The starting design is a 64-residue minibinder, modelled as three helices lying against precorrin-8X methylmutase from Methylomonas koyamae. The structures and all verdicts on binding here come from calculation, not experiment.

Target: MSHNIQTEQLTQAGQQIEHDSFAIVDREVGEHNYSDGQWQVVRRMIHATADFEFNGLTEFSERAVEGGIQAILNGAPIVADVEMICVGLSQPRLAHFGIRACQFIADADVIAAAKQVNSTRAVQAMRKAQRLGLIDSGIVAVGNAPTALLEVLRMIKEDGIKPALIVGMPVGFVSAAESKDLLAELHDVPWIITRGRKGGSTLVVAAIHALLSLAETQQKNG

Starting binder: MTEFEKALQAFLQRHKDALKQNRESLVEENGGASEDEIDELMNGQGLFPLFLPSLADFIEDPFQ

Modelled complex:
């Protein structure tokens, strides 16, 4: 199968394919109870995975979409648990808002600290992000590591840190569902989760890209 | 090697490294999972849709 990509045609064709694909999702999903902004997030998640269970499994805190849009307009940093999220996010779109996406899981000091205290590297990567001032008023993006999510919850409760948004979608067999259930108990920090064991970097990127699109639309209309 | 070939190689290497790191993270967080179970978690993420936007950006401007 040949790979034939032309830069200008890819941009226009990519936009048309995306619109056609969203129309298919809209027709096939049936009923949902999401607001228009929430639906744009969920629809993109379904489109990315071809999994209609995210109609229902995806839950939003009361101000999640509004908080996410405002964080993007403010240029909030994105702190990811793994590089896959950073790779998946569109760099030109992030640069437009002055947003930096970062992760620290492979840093030598993070690896050493994790061995020292017998924690996951994800916990130490989040502690490094906190020391760098990236968690407070930042966007926390978790696709793999329930331990990253639990550590951010500890920071909120014990250290008085207030992220602007938590996208909490760790995938997995161990603690993923429980970590998201605990996150969903927060009332004063905006969050988006996927219930149960489903999650992953693809869903996190889809959710953030939907929020980027909403923020872009708000800038154009303002 | 041309400058474009160097840029393409760096782009591909970054994605390869991110995939390896992602798998290592899943192993760390899912204690006791078999290799097949970890592969299931990797494969279930739908990695092509995640890869496609960064590829489109690279094709548009490989040097930025």
């Amino acid at each position: 199968m040949s790979h034939n990509i032309q830069t200008e045609q890819l941009t226009q064709a990519g936009q048309q394919i995306e619109h056609d694909s969203f129309a298919i999702v809209d027709r096939e999903v049936g009923e949902h109870n999401y607001s228009d902004g929430q639906w744009q997030v969920v629809r993109r998640m379904i489109h990315a995975t071809a999994d209609f269970e995210f109609n229902g499994l995806t839950e939003f805190s009361e101000r999640a979409v509004e908080g996410g849009i405002q964080a993007i307009l403010n240029g909030a940093p994105i702190v990811a648990d793994v590089e896959m999220i950073c790779v998946g996010l569109s760099q030109p779109r992030l640069a437009h808002f002055g947003i930096r996406a970062c992760q620290f899981i492979a840093d030598a000091d993070v690896i050493a600290a994790a061995k020292q205290v017998n924690s996951t590297r994800a916990v130490q990567a989040m502690r490094k992000a906190q020391r760098l001032g990236l968690i407070d008023s930042g966007i926390v993006a978790v696709g793999n590591a329930p331990t990253a999510l639990l550590e951010v919850l500890r920071m909120i409760k014990e250290d008085g840190i207030k992220p602007a948004l938590i996208v909490g979608m760790p995938v997995g067999f161990v603690s993923a569902a429980e970590s998201k259930d605990l996150l969903a108990e927060l009332h004063d920090v905006p969050w988006i989760i996927t219930r149960g064991r489903k999650g992953g970097s693809t869903l996190v990127v889809a959710a953030i890209h939907a929020l980027l699109s909403l923020a872009e639309t708000q800038q154009k209309n303002g | 090697m041309t400058e474009f070939e160097k840029a393409l190689q760096a782009f591909l290497q970054r994605h390869k490294d991110a995939l390896k790191q992602n798998r290592e993270s899943l192993v760390e967080e899912n204690g006791g999972a078999s290799e097949d179970e970890i592969d299931e978690l990797m494969n279930g993420q739908g990695l092509f849709p995640l890869f496609l936007p960064s590829l489109a950006d690279f094709i548009e401007d490989p040097f930025q």

Helix 1 runs along the target's E83, M84 and V87 toward R121 and N144. Helix 2 rests on the target's F173 and G200, while helix 3 reaches G88, P92 and V205. Every mutation is in the binder, and each variant is made from and compared with the baseline, the best design so far.

## Two serines

In helix 1, S25 hydrogen-bonds to the target's N144, and in helix 3, S54 grazes the target's V87. What follows from S25I with S54R?

Predicted affinity rises, and this variant becomes the baseline. I25 packs against the target's V82, I105 and N144, while R54 lies along V87, G88 and S90 and hydrogen-bonds to the G88 backbone. Both larger side chains plausibly fill open space, though their contributions cannot be separated.

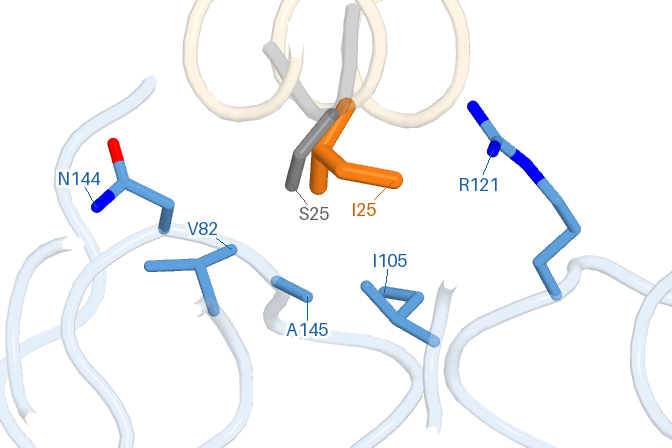
S25I near the target's V82, I105 and N144, with the old side chain gray, the new one orange and target residues blue. Each close-up shows one of several predicted models, with close polar atoms joined by dashes; the description keeps to bonds found in a majority of the models.

## Positions 22, 32 and 54

N22 in helix 1 hydrogen-bonds to the target's N144 and S201, loop residue G32 has no stable partner, and R54 holds the target's G88 backbone. How does a variant with N22E, G32D and R54I fare?

The modelled interface deteriorates sharply. E22 still bonds to both partners and D32 stays free, but I54 cannot donate arginine's hydrogen bond and only brushes the target's V87. That loss may contribute, but no mutation is isolated here.

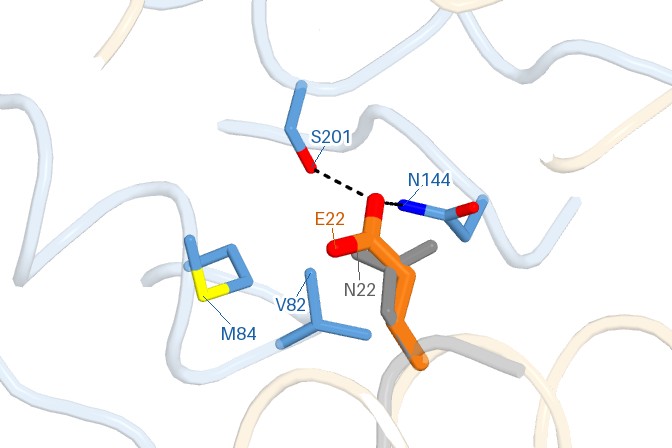
N22E among the target's V82, M84, N144 and S201.

## Position 22

What if N22E alone replaces the amide bonded to the target's N144 and S201?

The calculation strongly disfavors it. E22 keeps those bonds and adds packing on the target's M84 and N144, so the contacts do not explain the drop.

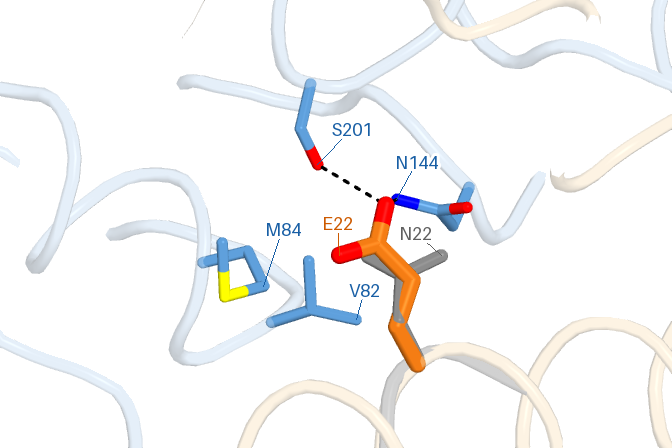
N22E beside the target's M84, N144 and S201.

## Position 15

H15 in helix 1 rests on the target's M84. What does H15W do?

This variant is superior by the score and is carried forward. W15 spans the target's M84, V87 and G88, suggesting that the broad indole ring covers this nonpolar patch better than histidine does.

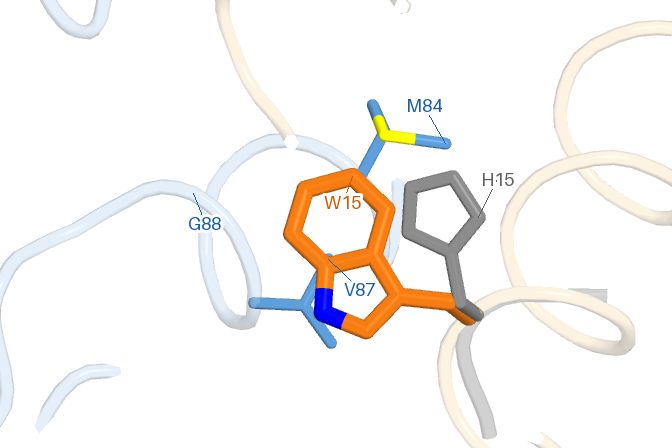
H15W at the target's M84, V87 and G88.

## Position 57

D57 in helix 3 only skims the target's E8 and S90. Does the extra methylene of D57E matter?

Predicted affinity holds about level, and the baseline stays. E57 hydrogen-bonds to the target's S90 and packs on P92, but a bond at the rim may gain little over bonding to water.

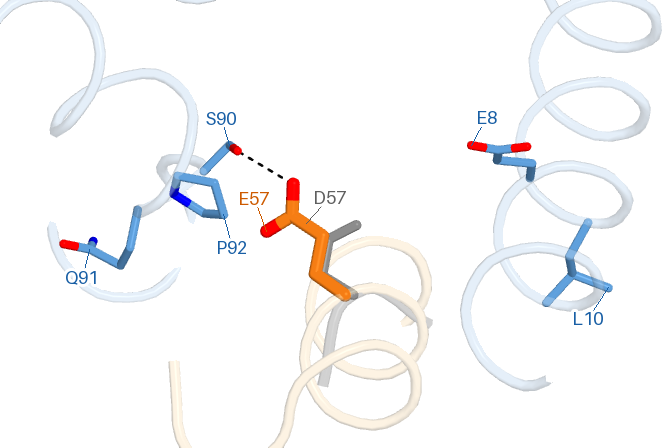
D57E near the target's S90 and P92.

## Position 46

Loop residue G46 bonds through its backbone to the target's T202. What is the effect of G46A?

The calculation has no real preference, so G46 remains. A46 preserves the bond and touches the target's T49, so the methyl appears to fit without adding much.

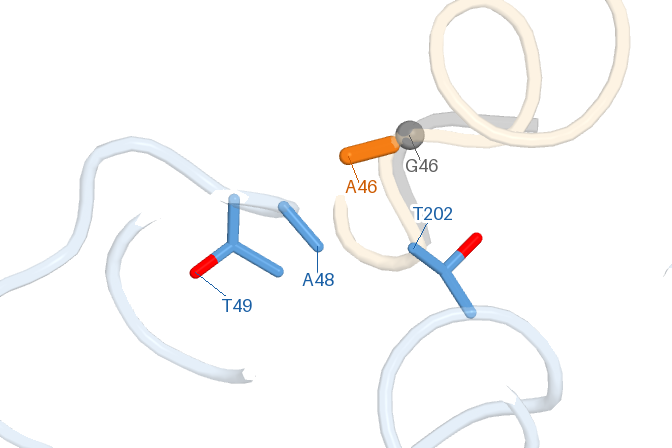
G46A beside the target's T49 and T202.

## Positions 24, 26 and 28

In helix 1, E24 and E28 form salt bridges with the target's R121, and L26 leans on the target's N144. What happens with E24L, L26F and E28D?

The variant is far less likely to bind, by the model, which finds no reliable placement for it. New contacts therefore cannot be read. Removing one acid and shortening the other could undo the grip on R121, and the ring at 26 may add to the cost.

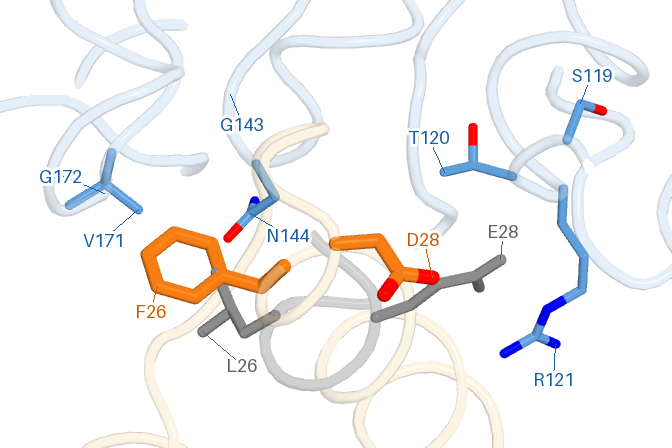
E28D and L26F, laid onto the earlier design's pose, near the target's R121 and N144.

## Positions 22 and 57

N22 bonds to the target's N144 and S201, while D57 grazes E8 and S90. What does N22E do alongside D57E?

The score is essentially unchanged, and neither is adopted. E22 retains both bonding partners, and E57 reaches the target's S90 and P92. The earlier penalty for N22E thus seems to depend on context, though the contacts do not show whether W15 or E57 makes the difference.

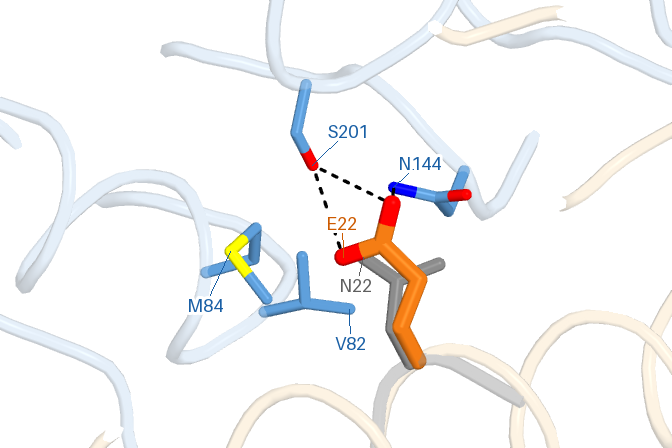
N22E next to the target's M84, N144 and S201.

## Position 9

Q9 in helix 1 has no lasting contact with the target. How does Q9E compare?

The modelled interface is much the same, and Q9 is kept. E9 also finds no partner, so its charge is probably too distant to matter.

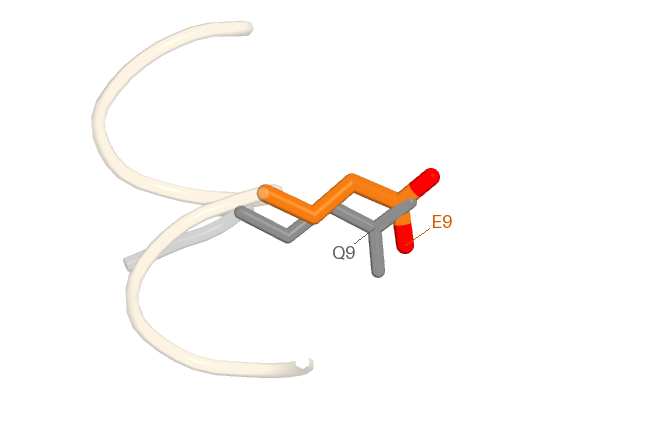
Q9E, with no target residue close enough to draw.

## Positions 15 and 54

W15 covers the target's M84, V87 and G88, and R54 engages G88 and S90. What comes of restoring the starting residues with W15H and R54S?

Predicted affinity falls steeply. H15 packs only on the target's V87, and S54 scarcely reaches V87 and G88. Since I25 is still present, covering this patch appears important in its own right.

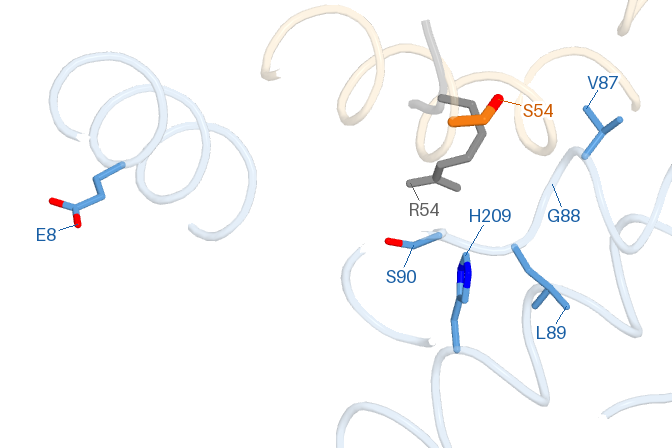
R54S near the target's V87, G88 and S90.

## Position 26

L26 packs against the target's N144. How does the model respond to L26Y?

This variant is inferior by the score. Y26 leaves N144 and only grazes the target's V171, G172 and F173, while the binder's N22, E28 and N30 lose hydrogen bonds. The ring may be too bulky to fit without disturbing its neighbors.

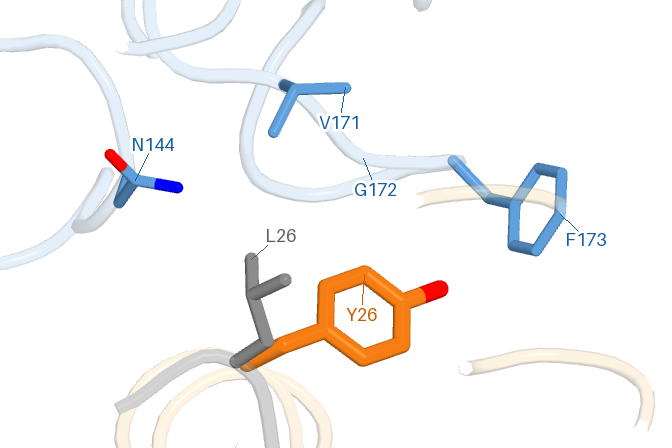
L26Y by the target's N144, V171, G172 and F173.

## Positions 14, 30 and 41

R14 in helix 1 forms a salt bridge with the target's E83 and packs on V87. Loop residue N30 bonds to the target's F173 backbone, and L41 in helix 2 rests on G172 and F173. What do R14G, N30R and L41M do together?

The modelled interface deteriorates. G14 loses contact, R30 packs on F173 without the hydrogen bond, and M41 extends to the target's V171. The lost polar contacts, or glycine's tendency to loosen a helix, could be responsible.

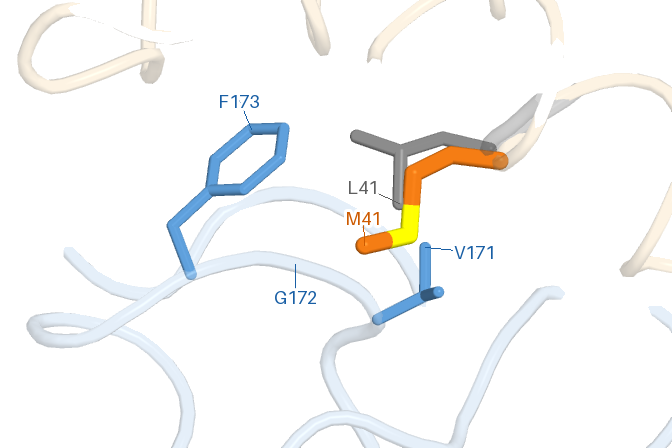
L41M against the target's V171, G172 and F173.

## Positions 14, 18 and 26

Along helix 1, R14 pairs with the target's E83, A18 sits against E83 and M84, and L26 meets N144. Where do R14K, A18E and L26F leave the design?

It is disfavored by the calculation. K14 preserves the salt bridge, E18 puts an acid beside the target's acidic E83, and F26 reaches the target's V171 as well as N144. The binder's N22 loses its hydrogen bonds. Charge repulsion and crowding at 26 are both plausible causes.

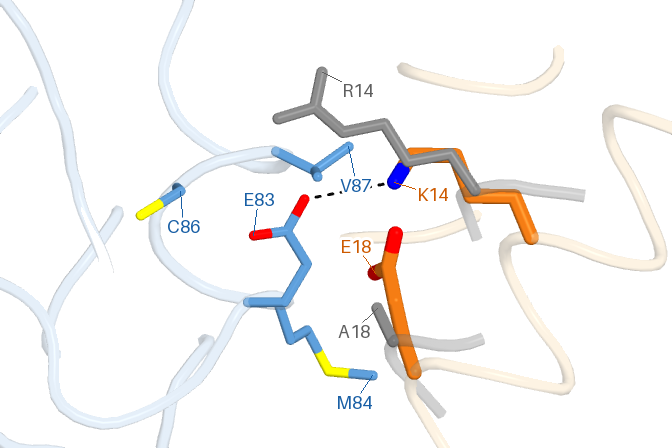
A18E and R14K near the target's E83, M84 and V87.

## Position 45

Q45 in helix 2 packs on the target's V171 and G200 and hydrogen-bonds to N144, the S201 backbone and T202. What does Q45T change?

Binding becomes less likely, by the model. T45 keeps the packing and its own backbone bond to T202, but seems too short to bridge N144 and S201.

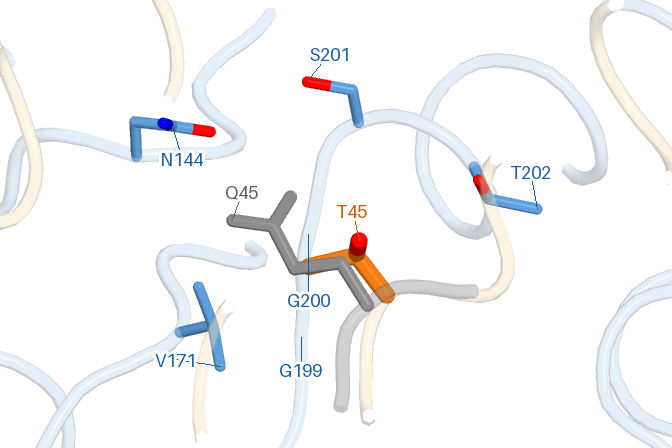
Q45T among the target's N144, G200, S201 and T202.

## Positions 32, 53 and 57

G32 has no steady partner, while in helix 3, P53 touches the target's E8 and D57 skims E8 and S90. How do G32D, P53E and D57E perform?

The modelled interface improves, making this the baseline. E57 engages the target's S90 and P92, and the binder's Q64 now meets P92, but D32 and E53 make no stable contact. D57E alone was neutral, so the gain probably involves another mutation; removing proline might steady the helix.

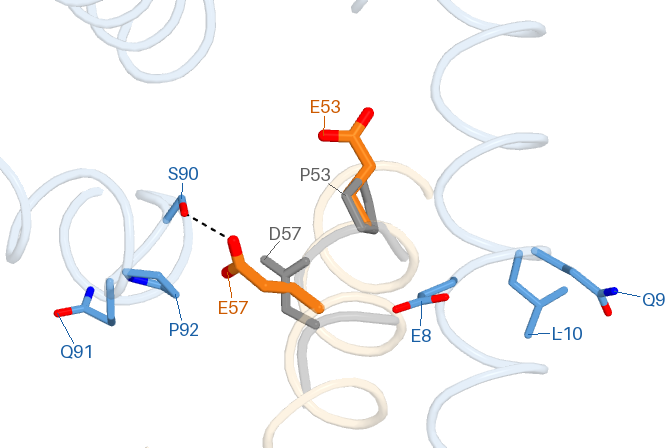
D57E and P53E near the target's E8, S90 and P92.

## Positions 40 and 60

E40 in helix 2 brushes the target's F173, and E60 in helix 3 brushes T7 and T11. What results from E40A with E60D?

Predicted affinity hardly moves, and the baseline stands. Both shorter side chains lose touch with the target, suggesting those glancing contacts contribute little.

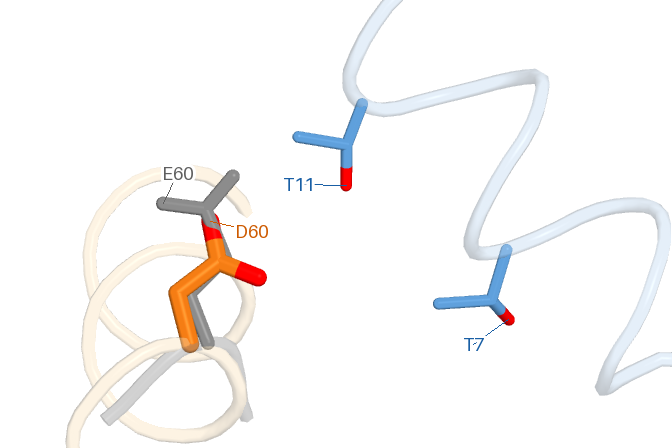
E60D near the target's T7 and T11.

## What this target wants

The best design carries H15W, S25I, G32D, P53E, S54R and D57E. It is far superior to the start by the score, and its interface is predicted with confidence.

Best binder: MTEFEKALQAFLQRWKDALKQNREILVEENGDASEDEIDELMNGQGLFPLFLERLAEFIEDPFQ

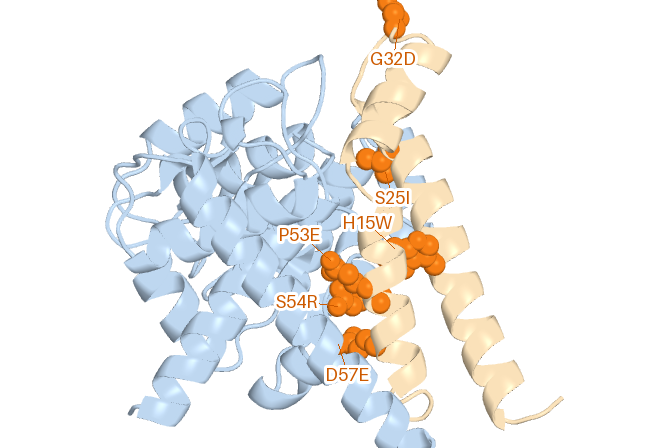
The whole final complex, with the target pale blue, the binder pale orange and side chains that differ from the start as orange spheres.

The predictions favor a broad aromatic at binder position 15 over the target's M84, V87 and G88, with the strongest support coming from a single mutation. They also favor pairing a branched hydrophobe at 25, against the target's V82 and I105, with arginine at 54, reaching the G88 backbone.

Around these, the favored design keeps a polar network. The binder's N22 and Q45 bond to the target's N144 and S201, a basic residue at 14 meets E83, and glutamates at 24 and 28 meet R121, although positions 14, 24 and 28 changed only in combinations. The binder's E29 and L41, against the target's T147 and F173, complete the modelled fit. Binder positions 9, 40, 46 and 60 tolerate the changes tried, and glutamate at 57 is favored only together with D32 and E53.

The calculations argue against aromatic rings at 26, a shorter side chain at 45, and stripping the acids that face R121. Glutamate at 22 is a risk that depends on context, and an acid at 18 beside the target's E83 is suspect.